# Fitting a minibinder to a bacterial Rieske domain

This site on a bacterial Rieske domain-containing protein posed two chemical problems at once. A short helix offered isoleucines and phenylalanines, which call for a snug nonpolar cover, while nearby loops offered arginines and a histidine, which call for polar partners at the right distance. A 74-residue minibinder had to serve both surfaces with one fold.

Target sequence: MNVQFLKRNIFQRIFGISATSKPVNPDCWTYSDGKVIIDLKKTPELEKPGGAIRLEGGNLTERLLVVFAEDKKYHVFKNRCTHMGHRRLDPVPGTNTVQCCSVNKSTYDFEGKKVYGPAPEPVVTYPVSVEGDNLISTIKIKM

Starting binder: EEYLIRKLLKGEMAVSDAIYIMVGDPDEEENYPGSREERIARAKRLLKRYEKELENNPKLSPETKEVLRAFLAL

Structure prediction before any mutation:
Amino acid sequence: MNVQFLKRNIFQRIFGISATSKPVNPDCWTYSDGKVIIDLKKTPELEKPGGAIRLEGGNLTERLLVVFAEDKKYHVFKNRCTHMGHRRLDPVPGTNTVQCCSVNKSTYDFEGKKVYGPAPEPVVTYPVSVEGDNLISTIKIKM
Amino acid sequence: EEYLIRKLLKGEMAVSDAIYIMVGDPDEEENYPGSREERIARAKRLLKRYEKELENNPKLSPETKEVLRAFLAL
Repeated sequence: MNVQFLKRNIFQRIFGISATSKPVNPDCWTYSDGKVIIDLKKTPELEKPGGAIRLEGGNLTERLLVVFAEDKKYHVFKNRCTHMGHRRLDPVPGTNTVQCCSVNKSTYDFEGKKVYGPAPEPVVTYPVSVEGDNLISTIKIKM
Repeated sequence: EEYLIRKLLKGEMAVSDAIYIMVGDPDEEENYPGSREERIARAKRLLKRYEKELENNPKLSPETKEVLRAFLAL
């Protein structure tokens, strides 16, 4: 397995500082009825491969990571590493992996499978579809 | 705090994990008491108090000891 590490200084890793930002346009997304909807026209971070955003707050009870990858596909993760502390993940440019922002560097492929590091479990991924200019991801399945 | 030091001394927790628990996530400041700077200073005082025991502990990895040294030098 060829695992690459995102280049971060040691203090960024000690303090668990994510390299991925919340959207510059906070109104680009909504969450209701177990689904996240992202207006891609309002989300410049997802226009080019390698881009990513974190989604937090509002009615959302968990953290999400949204990645636009080199294959020009969108991927949505529960933004919670399974290693103790449960810190955020960042995409690693030039790879098909996301990586814990901490010193442990637990790394996962886009199916959520751990490929490096001490984390004990895979990370959760969510289904994604695109309808027009809307990216839709189902986070919770209704009864 | 006594819980965290006990976990560290038993080798059940890495120093970076203990630091994160005490200092917290900058994007969730409302969940933590005091200022971030105060939490960092308190974490430094706690880890400095136990520095010798942690450095000499064979259950702790060389990597976690490097984290300890870097954090205390901050």

All structures were computed, and so was every verdict on whether an edit strengthened, weakened or maintained binding. Each trial edited the binder and was compared with the parent sequence, meaning the best design up to that point.

## The polar patch and the nonpolar helix

Trial 1 combined Asp17Ser and Leu74Ile. Asp17, on the binder's helix 2, hydrogen-bonded to target His83, lay against Met84 and formed a salt bridge with Arg87. Leu74, the binder's last residue, covered target Phe11 and Phe15. The pair was computed to be unfavorable, and the complex could not be modelled reliably. Serine lacks aspartate's charge and isoleucine branches closer to the backbone than leucine, so either could have spoiled the fit.

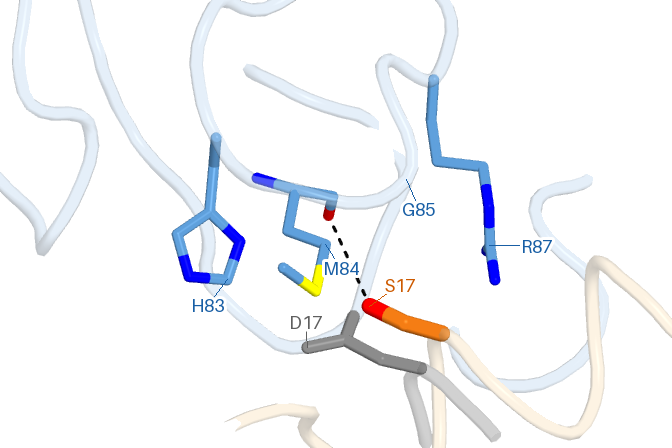
Asp17Ser near target His83, Met84, Gly85 and Arg87, with the old side chain gray, the new one orange and the target's residues blue. Only one of the repeated predictions is pictured each time, with dashes for its possible hydrogen bonds; the discussion ignores those that don't recur across predictions.

Trial 2 paired Asp17Ser, at the same polar patch, with Glu63Lys, at a helix 4 position that had no consistent partner. This was expected to hurt, and the binder's placement was uncertain. The shared serine cast suspicion on the loss of the Arg87 salt bridge, although it had not been tested alone.

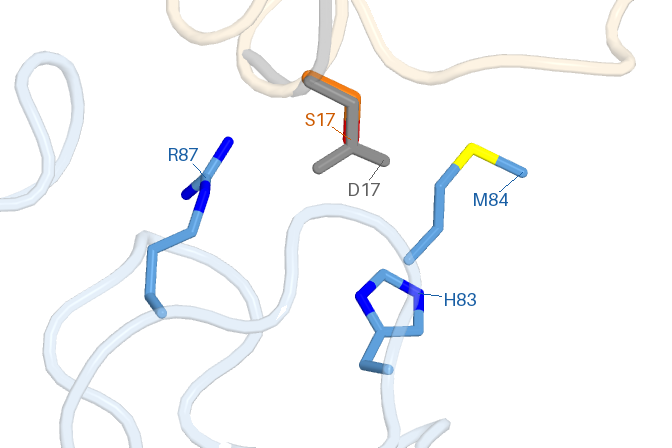
Asp17Ser beside target His83, Met84 and Arg87.

In trial 3, Asp27Ala replaced a loop residue that paired with target Arg54, and Leu74Lys replaced the leucine on the two phenylalanines. The computed effect was unfavorable, with no dependable model of the complex. Alanine cannot form a salt bridge, and lysine's charge probably suited an aromatic patch poorly.

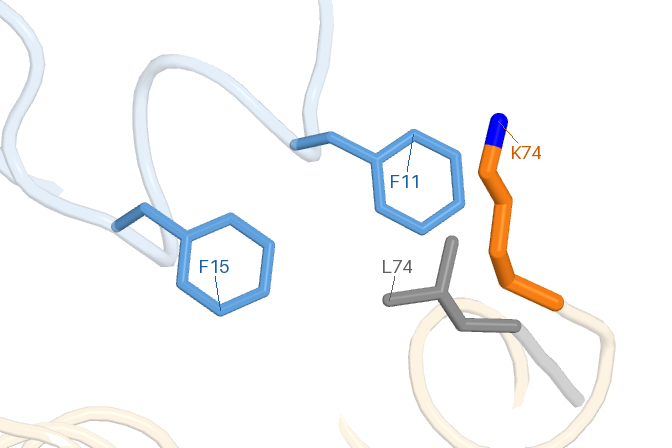
Leu74Lys beside target Phe11 and Phe15.

Trial 4 made Gly24His, in a loop that only grazed target Phe15, and Leu74Arg, again at Phe11 and Phe15. Together they were expected to hurt badly. No trustworthy arrangement emerged, but histidine may have crowded a turn that relied on glycine's flexibility, and arginine brought charge to a greasy surface.

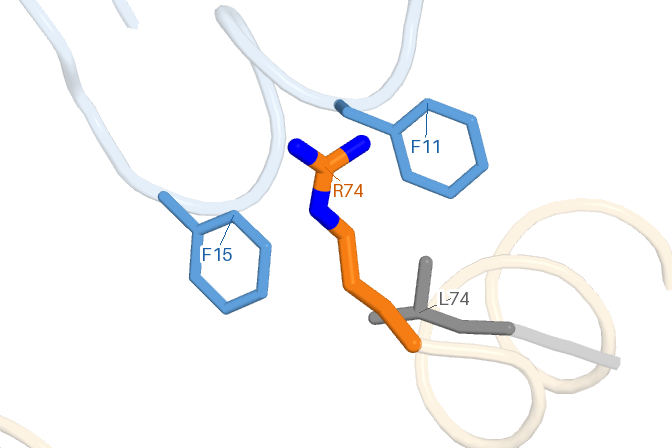
Leu74Arg with target Phe11 and Phe15.

Ser16Tyr and Ile19Glu made up trial 5, both on helix 2. The serine had rested on target Val103, and the isoleucine on target Ile14 and Phe15. The result was computed to be strongly unfavorable, and the binding geometry was unresolved. Plausibly the tyrosine was too large, or the glutamate paid heavily for leaving water to face nonpolar residues.

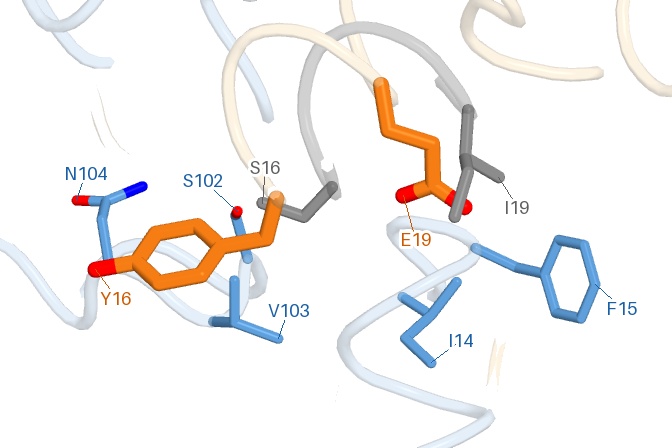
Ser16Tyr and Ile19Glu among target Ile14, Phe15, Ser102, Val103 and Asn104.

## The acidic loop and the periphery

Trial 6 joined Leu8Ile, at a helix 1 position with no regular target contact, to Asp27Glu, at the salt bridge with target Arg54. These edits were expected to help greatly and entered the parent sequence. Glu27 reached both Arg54 and Arg88, though it also came near the target's like-charged Glu56. Binder Tyr20 traded target Gly16 for Gly85, and binder Ile19 left Phe15. Glutamate's extra methylene offered a likely explanation, but a contribution from Ile8, still away from the target, could not be excluded.

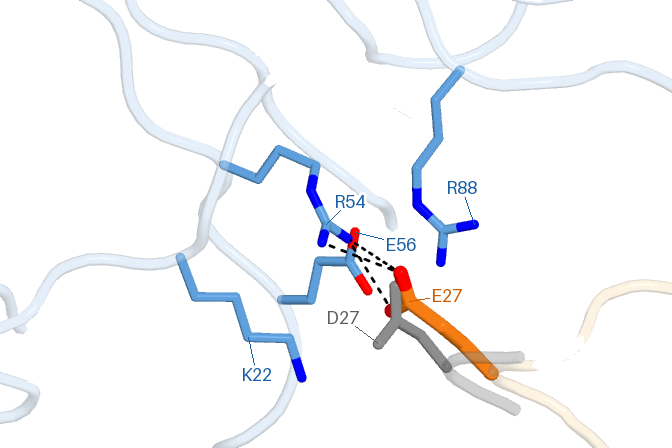
Asp27Glu with target Lys22, Arg54, Glu56 and Arg88.

Trial 7 introduced Asn31Lys in a loop and Thr64Asn on helix 4, where neither original residue touched the target consistently. The pair was computed to be favorable, and both edits were carried forward. The new side chains made no lasting target contacts either, so the contacts left the gain unexplained.

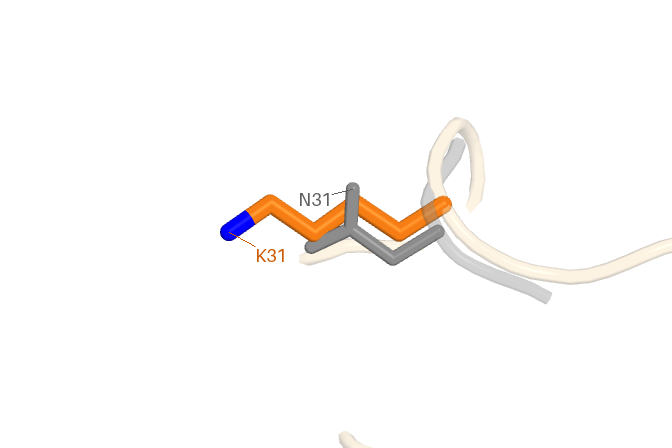
Asn31Lys, with no target residue near enough to be drawn.

## Helix 2 and the surrounding nonpolar contacts

In trial 8, Ser16Thr enlarged the residue on target Val103, while Tyr20Ala removed a ring lying against target Phe15 and Arg87. A large unfavorable effect was computed. Thr16 stayed on Val103, but Ala20 only brushed Arg87. Binder Asp17 lost its salt bridge to Arg87, and binder Glu63 lost one that it made to target Lys105 in the parent sequence. The ring may have helped hold Arg87 in place.

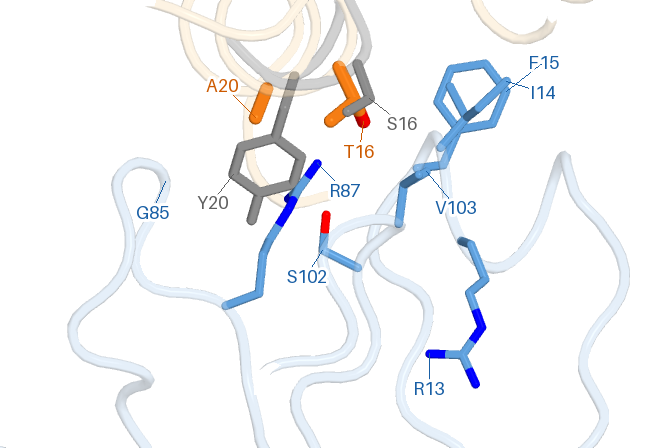
Ser16Thr and Tyr20Ala near target Arg13, Ile14, Phe15, Gly85, Arg87, Ser102 and Val103.

Trial 9 tested Met13Tyr, in a loop touching target Met84, with Ser16Leu at target Val103. The combination was expected to hurt considerably. Tyr13 kept Met84, Leu16 added target Ile14 and Ser102, and binder Asp25 and Glu28 found target Arg63. However, Asp17 lost its bonds to target His83 and Arg87, and binder Val23 left Phe15. The added bulk seemed to shift helix 2, a reminder that new contacts can cost existing ones.

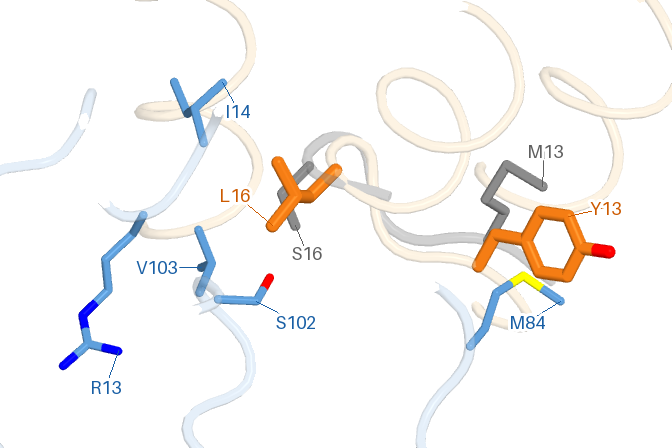
Ser16Leu and Met13Tyr with target Arg13, Ile14, Met84, Ser102 and Val103.

Trial 10 brought Tyr20His, at target Phe15 and Arg87, together with Glu63Gln, where the glutamate touched target Val103 and paired with Lys105. The computed effect was roughly neutral, and the parent sequence was retained. His20 lay against target Gly85 and Arg87 and hydrogen-bonded to both, through the backbone for Gly85. Gln63 kept only Val103. The new hydrogen bonds may have offset the loss of the Phe15 contact and of the salt bridges from binder positions 17 and 63.

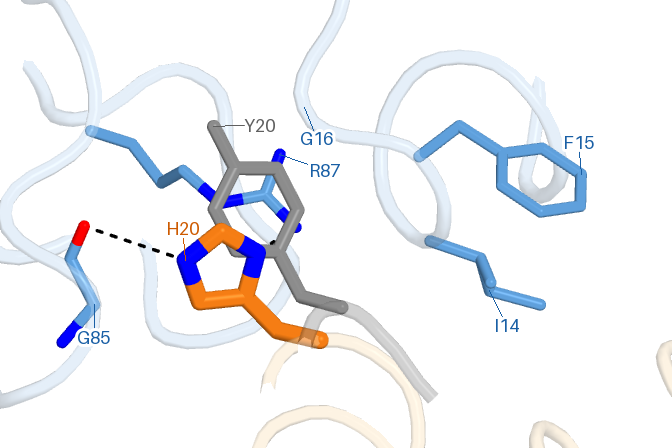
Tyr20His among target Ile14, Phe15, Gly16, Gly85 and Arg87.

Asp17Gln and Tyr20Asp, in trial 11, altered two residues that shared target Arg87, the first also engaging His83 and Met84 and the second Phe15. They were expected to hurt severely, and no reliable complex was obtained. Moving the acid one helical turn apparently could not replace the original arrangement of carboxylate and ring.

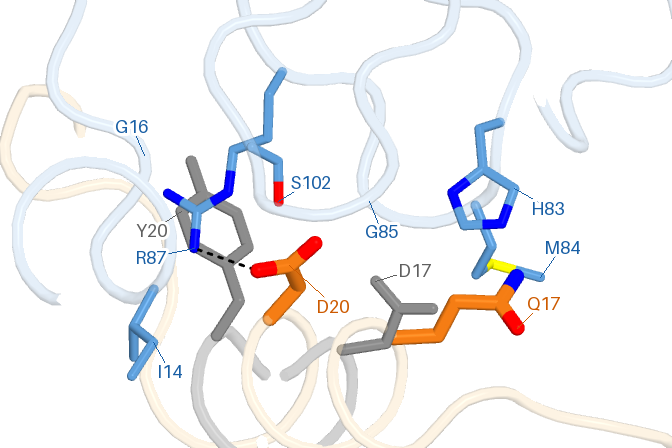
Tyr20Asp and Asp17Gln near target Ile14, Gly16, His83, Met84, Gly85, Arg87 and Ser102.

Trial 12 applied Val23Ala on helix 2 and Ile40Met on helix 3, where both residues met target Phe15. This was computed to be highly unfavorable. Met40 kept the contact and binder Ile19 regained it, but Ala23 and binder Leu74 lost it, and binder Ala70 left target Ile10. Phe15 seemed to need a precisely shaped socket, which a shorter side chain and a more flexible one did not reproduce.

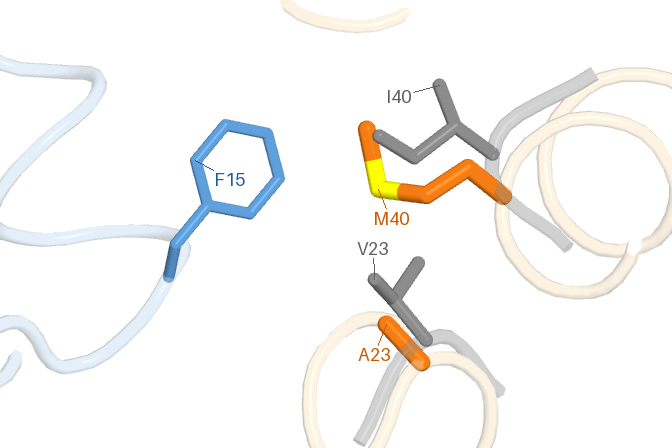
Ile40Met and Val23Ala around target Phe15.

Trial 13 combined Ser16Ile, at target Val103, with Leu74Trp, at target Phe11 and Phe15. The edits were expected to hurt a great deal. Ile16 added target Ile14 and Trp74 kept both phenylalanines, yet Asp17 lost its hydrogen bond to target His83, and binder Glu63 left Val103 and Lys105. As in trial 9, larger side chains may have pushed polar partners apart.

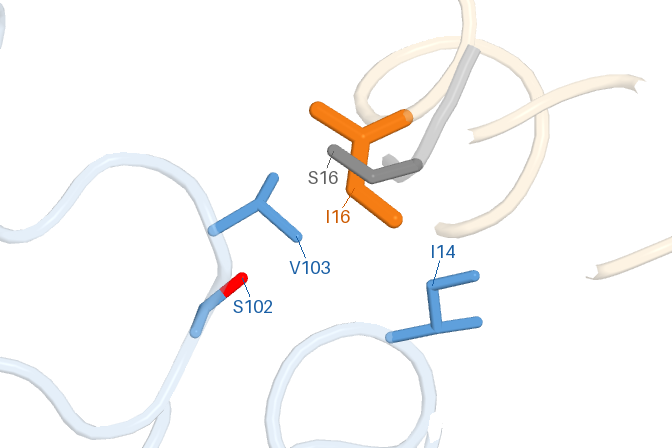
Ser16Ile beside target Ile14, Ser102 and Val103.

In trial 14, Asp17Arg reversed the charge facing target His83, Met84 and Arg87, and Leu74Phe placed a ring at target Phe11 and Phe15. The computed outcome was strongly unfavorable. Phe74 preserved the leucine's partners, but Arg17 retained only Met84, and binder Glu63 again lost both contacts. Repulsion from Arg87 was a likely contributor.

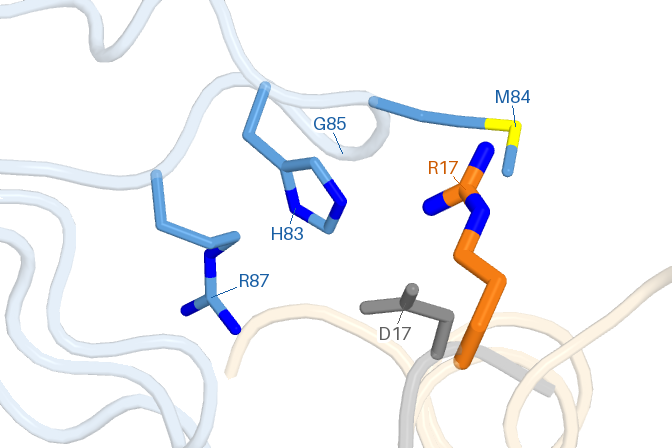
Asp17Arg with target His83, Met84, Gly85 and Arg87.

## Helix 4 and the target's basic residues

Trial 15 paired Arg36Val, on helix 3 at the fringe of target Phe15, with Glu63Lys, at target Val103 and Lys105. This was expected to hurt. Val36 had no stable partner, and Lys63 stayed on Val103 but sat near the positive Lys105. That repulsion may have outweighed a new salt bridge from binder Glu28 to target Arg63.

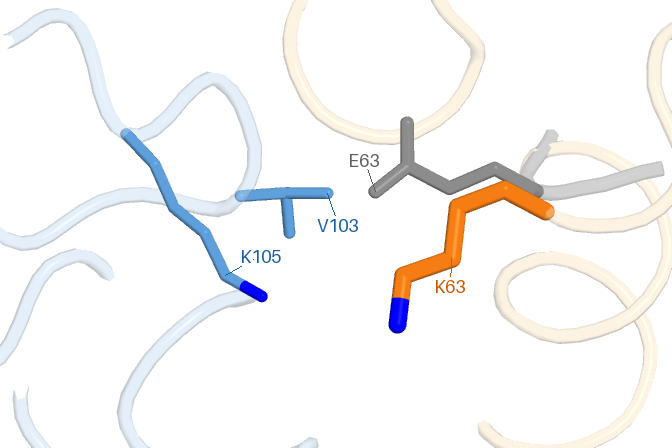
Glu63Lys beside target Val103 and Lys105.

Trial 16 replaced two helix 4 glutamates, with Glu63Gln at target Val103 and Lys105 and Glu66Leu at target Ile10. The pair was computed to be favorable and joined the parent sequence. Gln63 kept Val103 without the salt bridge, and Leu66 lay on Ile10. Binder Asp17 gained a hydrogen bond to target Asn104, and Tyr20 regained target Gly16. Leucine was probably a better neighbor for isoleucine than a carboxylate had been, though the two edits were not separated.

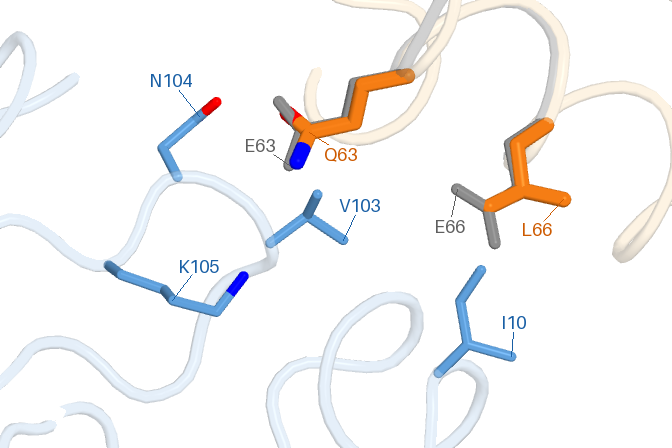
Glu63Gln and Glu66Leu with target Ile10, Val103, Asn104 and Lys105.

Trial 17 made Asp17Glu, where the aspartate engaged target His83, Met84, Arg87 and Asn104, and Arg36Glu, at the edge of target Phe15. They were expected to hurt markedly. Glu17 held His83 and Met84 but missed Arg87 and Asn104, while Glu36 made no persistent contact. Binder Tyr20 hydrogen-bonded to the target's Gly85 backbone but left Phe15 and Gly16. The lengthening that had accompanied a gain at position 27 appeared to overshoot here.

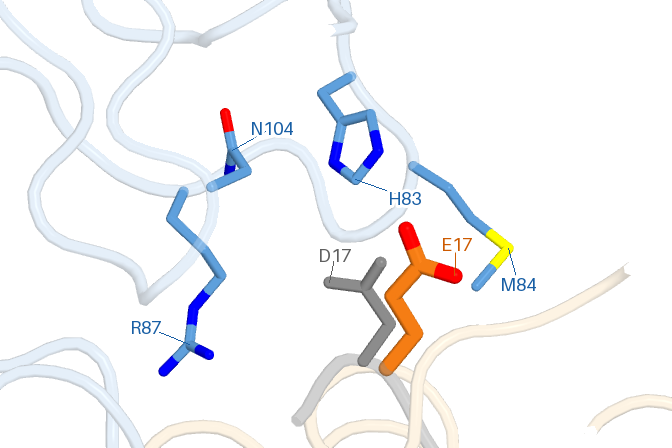
Asp17Glu among target His83, Met84, Arg87 and Asn104.

In trial 18, Tyr20Arg replaced the ring touching target Phe15, Gly16, Gly85 and Arg87, and Glu27Gln neutralized the partner of target Arg54 and Arg88. The computed effect was very unfavorable, and the binder's position could not be established. Both edits made the binder more positive opposite arginines, which probably weakened the predicted attraction.

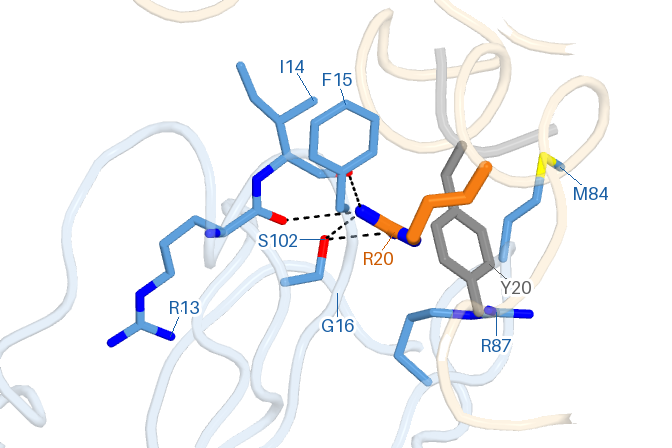
Tyr20Arg near target Arg13, Ile14, Phe15, Gly16, Met84, Arg87 and Ser102.

## What the target wanted from a binder

The best design came from trial 16 and carried Leu8Ile, Asp27Glu, Asn31Lys, Glu63Gln, Thr64Asn and Glu66Leu. It was computed to be far more favorable than the start, with a confidently modelled interface.

Final binder: EEYLIRKILKGEMAVSDAIYIMVGDPEEEEKYPGSREERIARAKRLLKRYEKELENNPKLSPQNKLVLRAFLAL

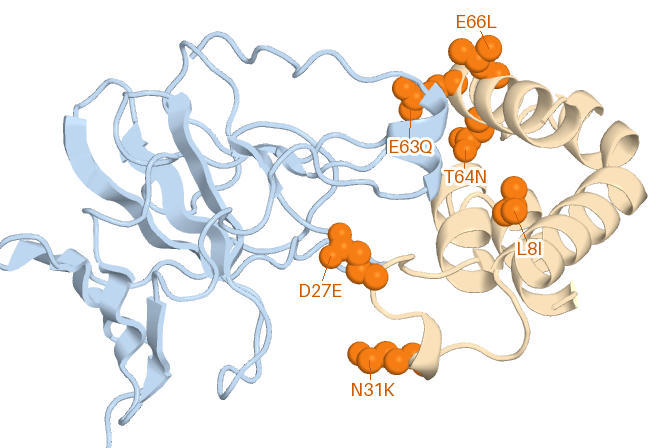
The final complex, with the target pale blue, the binder pale orange and the side chains that differ from the start as orange spheres.

Because edits came in pairs, preferences at single positions remained inferences. On the polar side, the predictions favored a short acid at binder position 17 for target His83, Arg87 and Asn104, and a longer acid at 27 for target Arg54 and Arg88, alongside binder Asp25. They favored a ring at position 20, with histidine a possible alternative to tyrosine, and a small serine at 16. Position 63 accepted glutamate or glutamine.

On the nonpolar side, the predictions favored enclosing target Phe15 with binder Val23, Ile40, Phe71 and Leu74, and covering target Ile10, Phe11 and Ile14 with binder Ile19, Leu66, Val67 and Ala70. They argued against positive charge facing the target's Arg87 or Lys105, charge on the nonpolar patch, extra bulk at binder position 16, and any of the tested replacements for Asp17 or Leu74.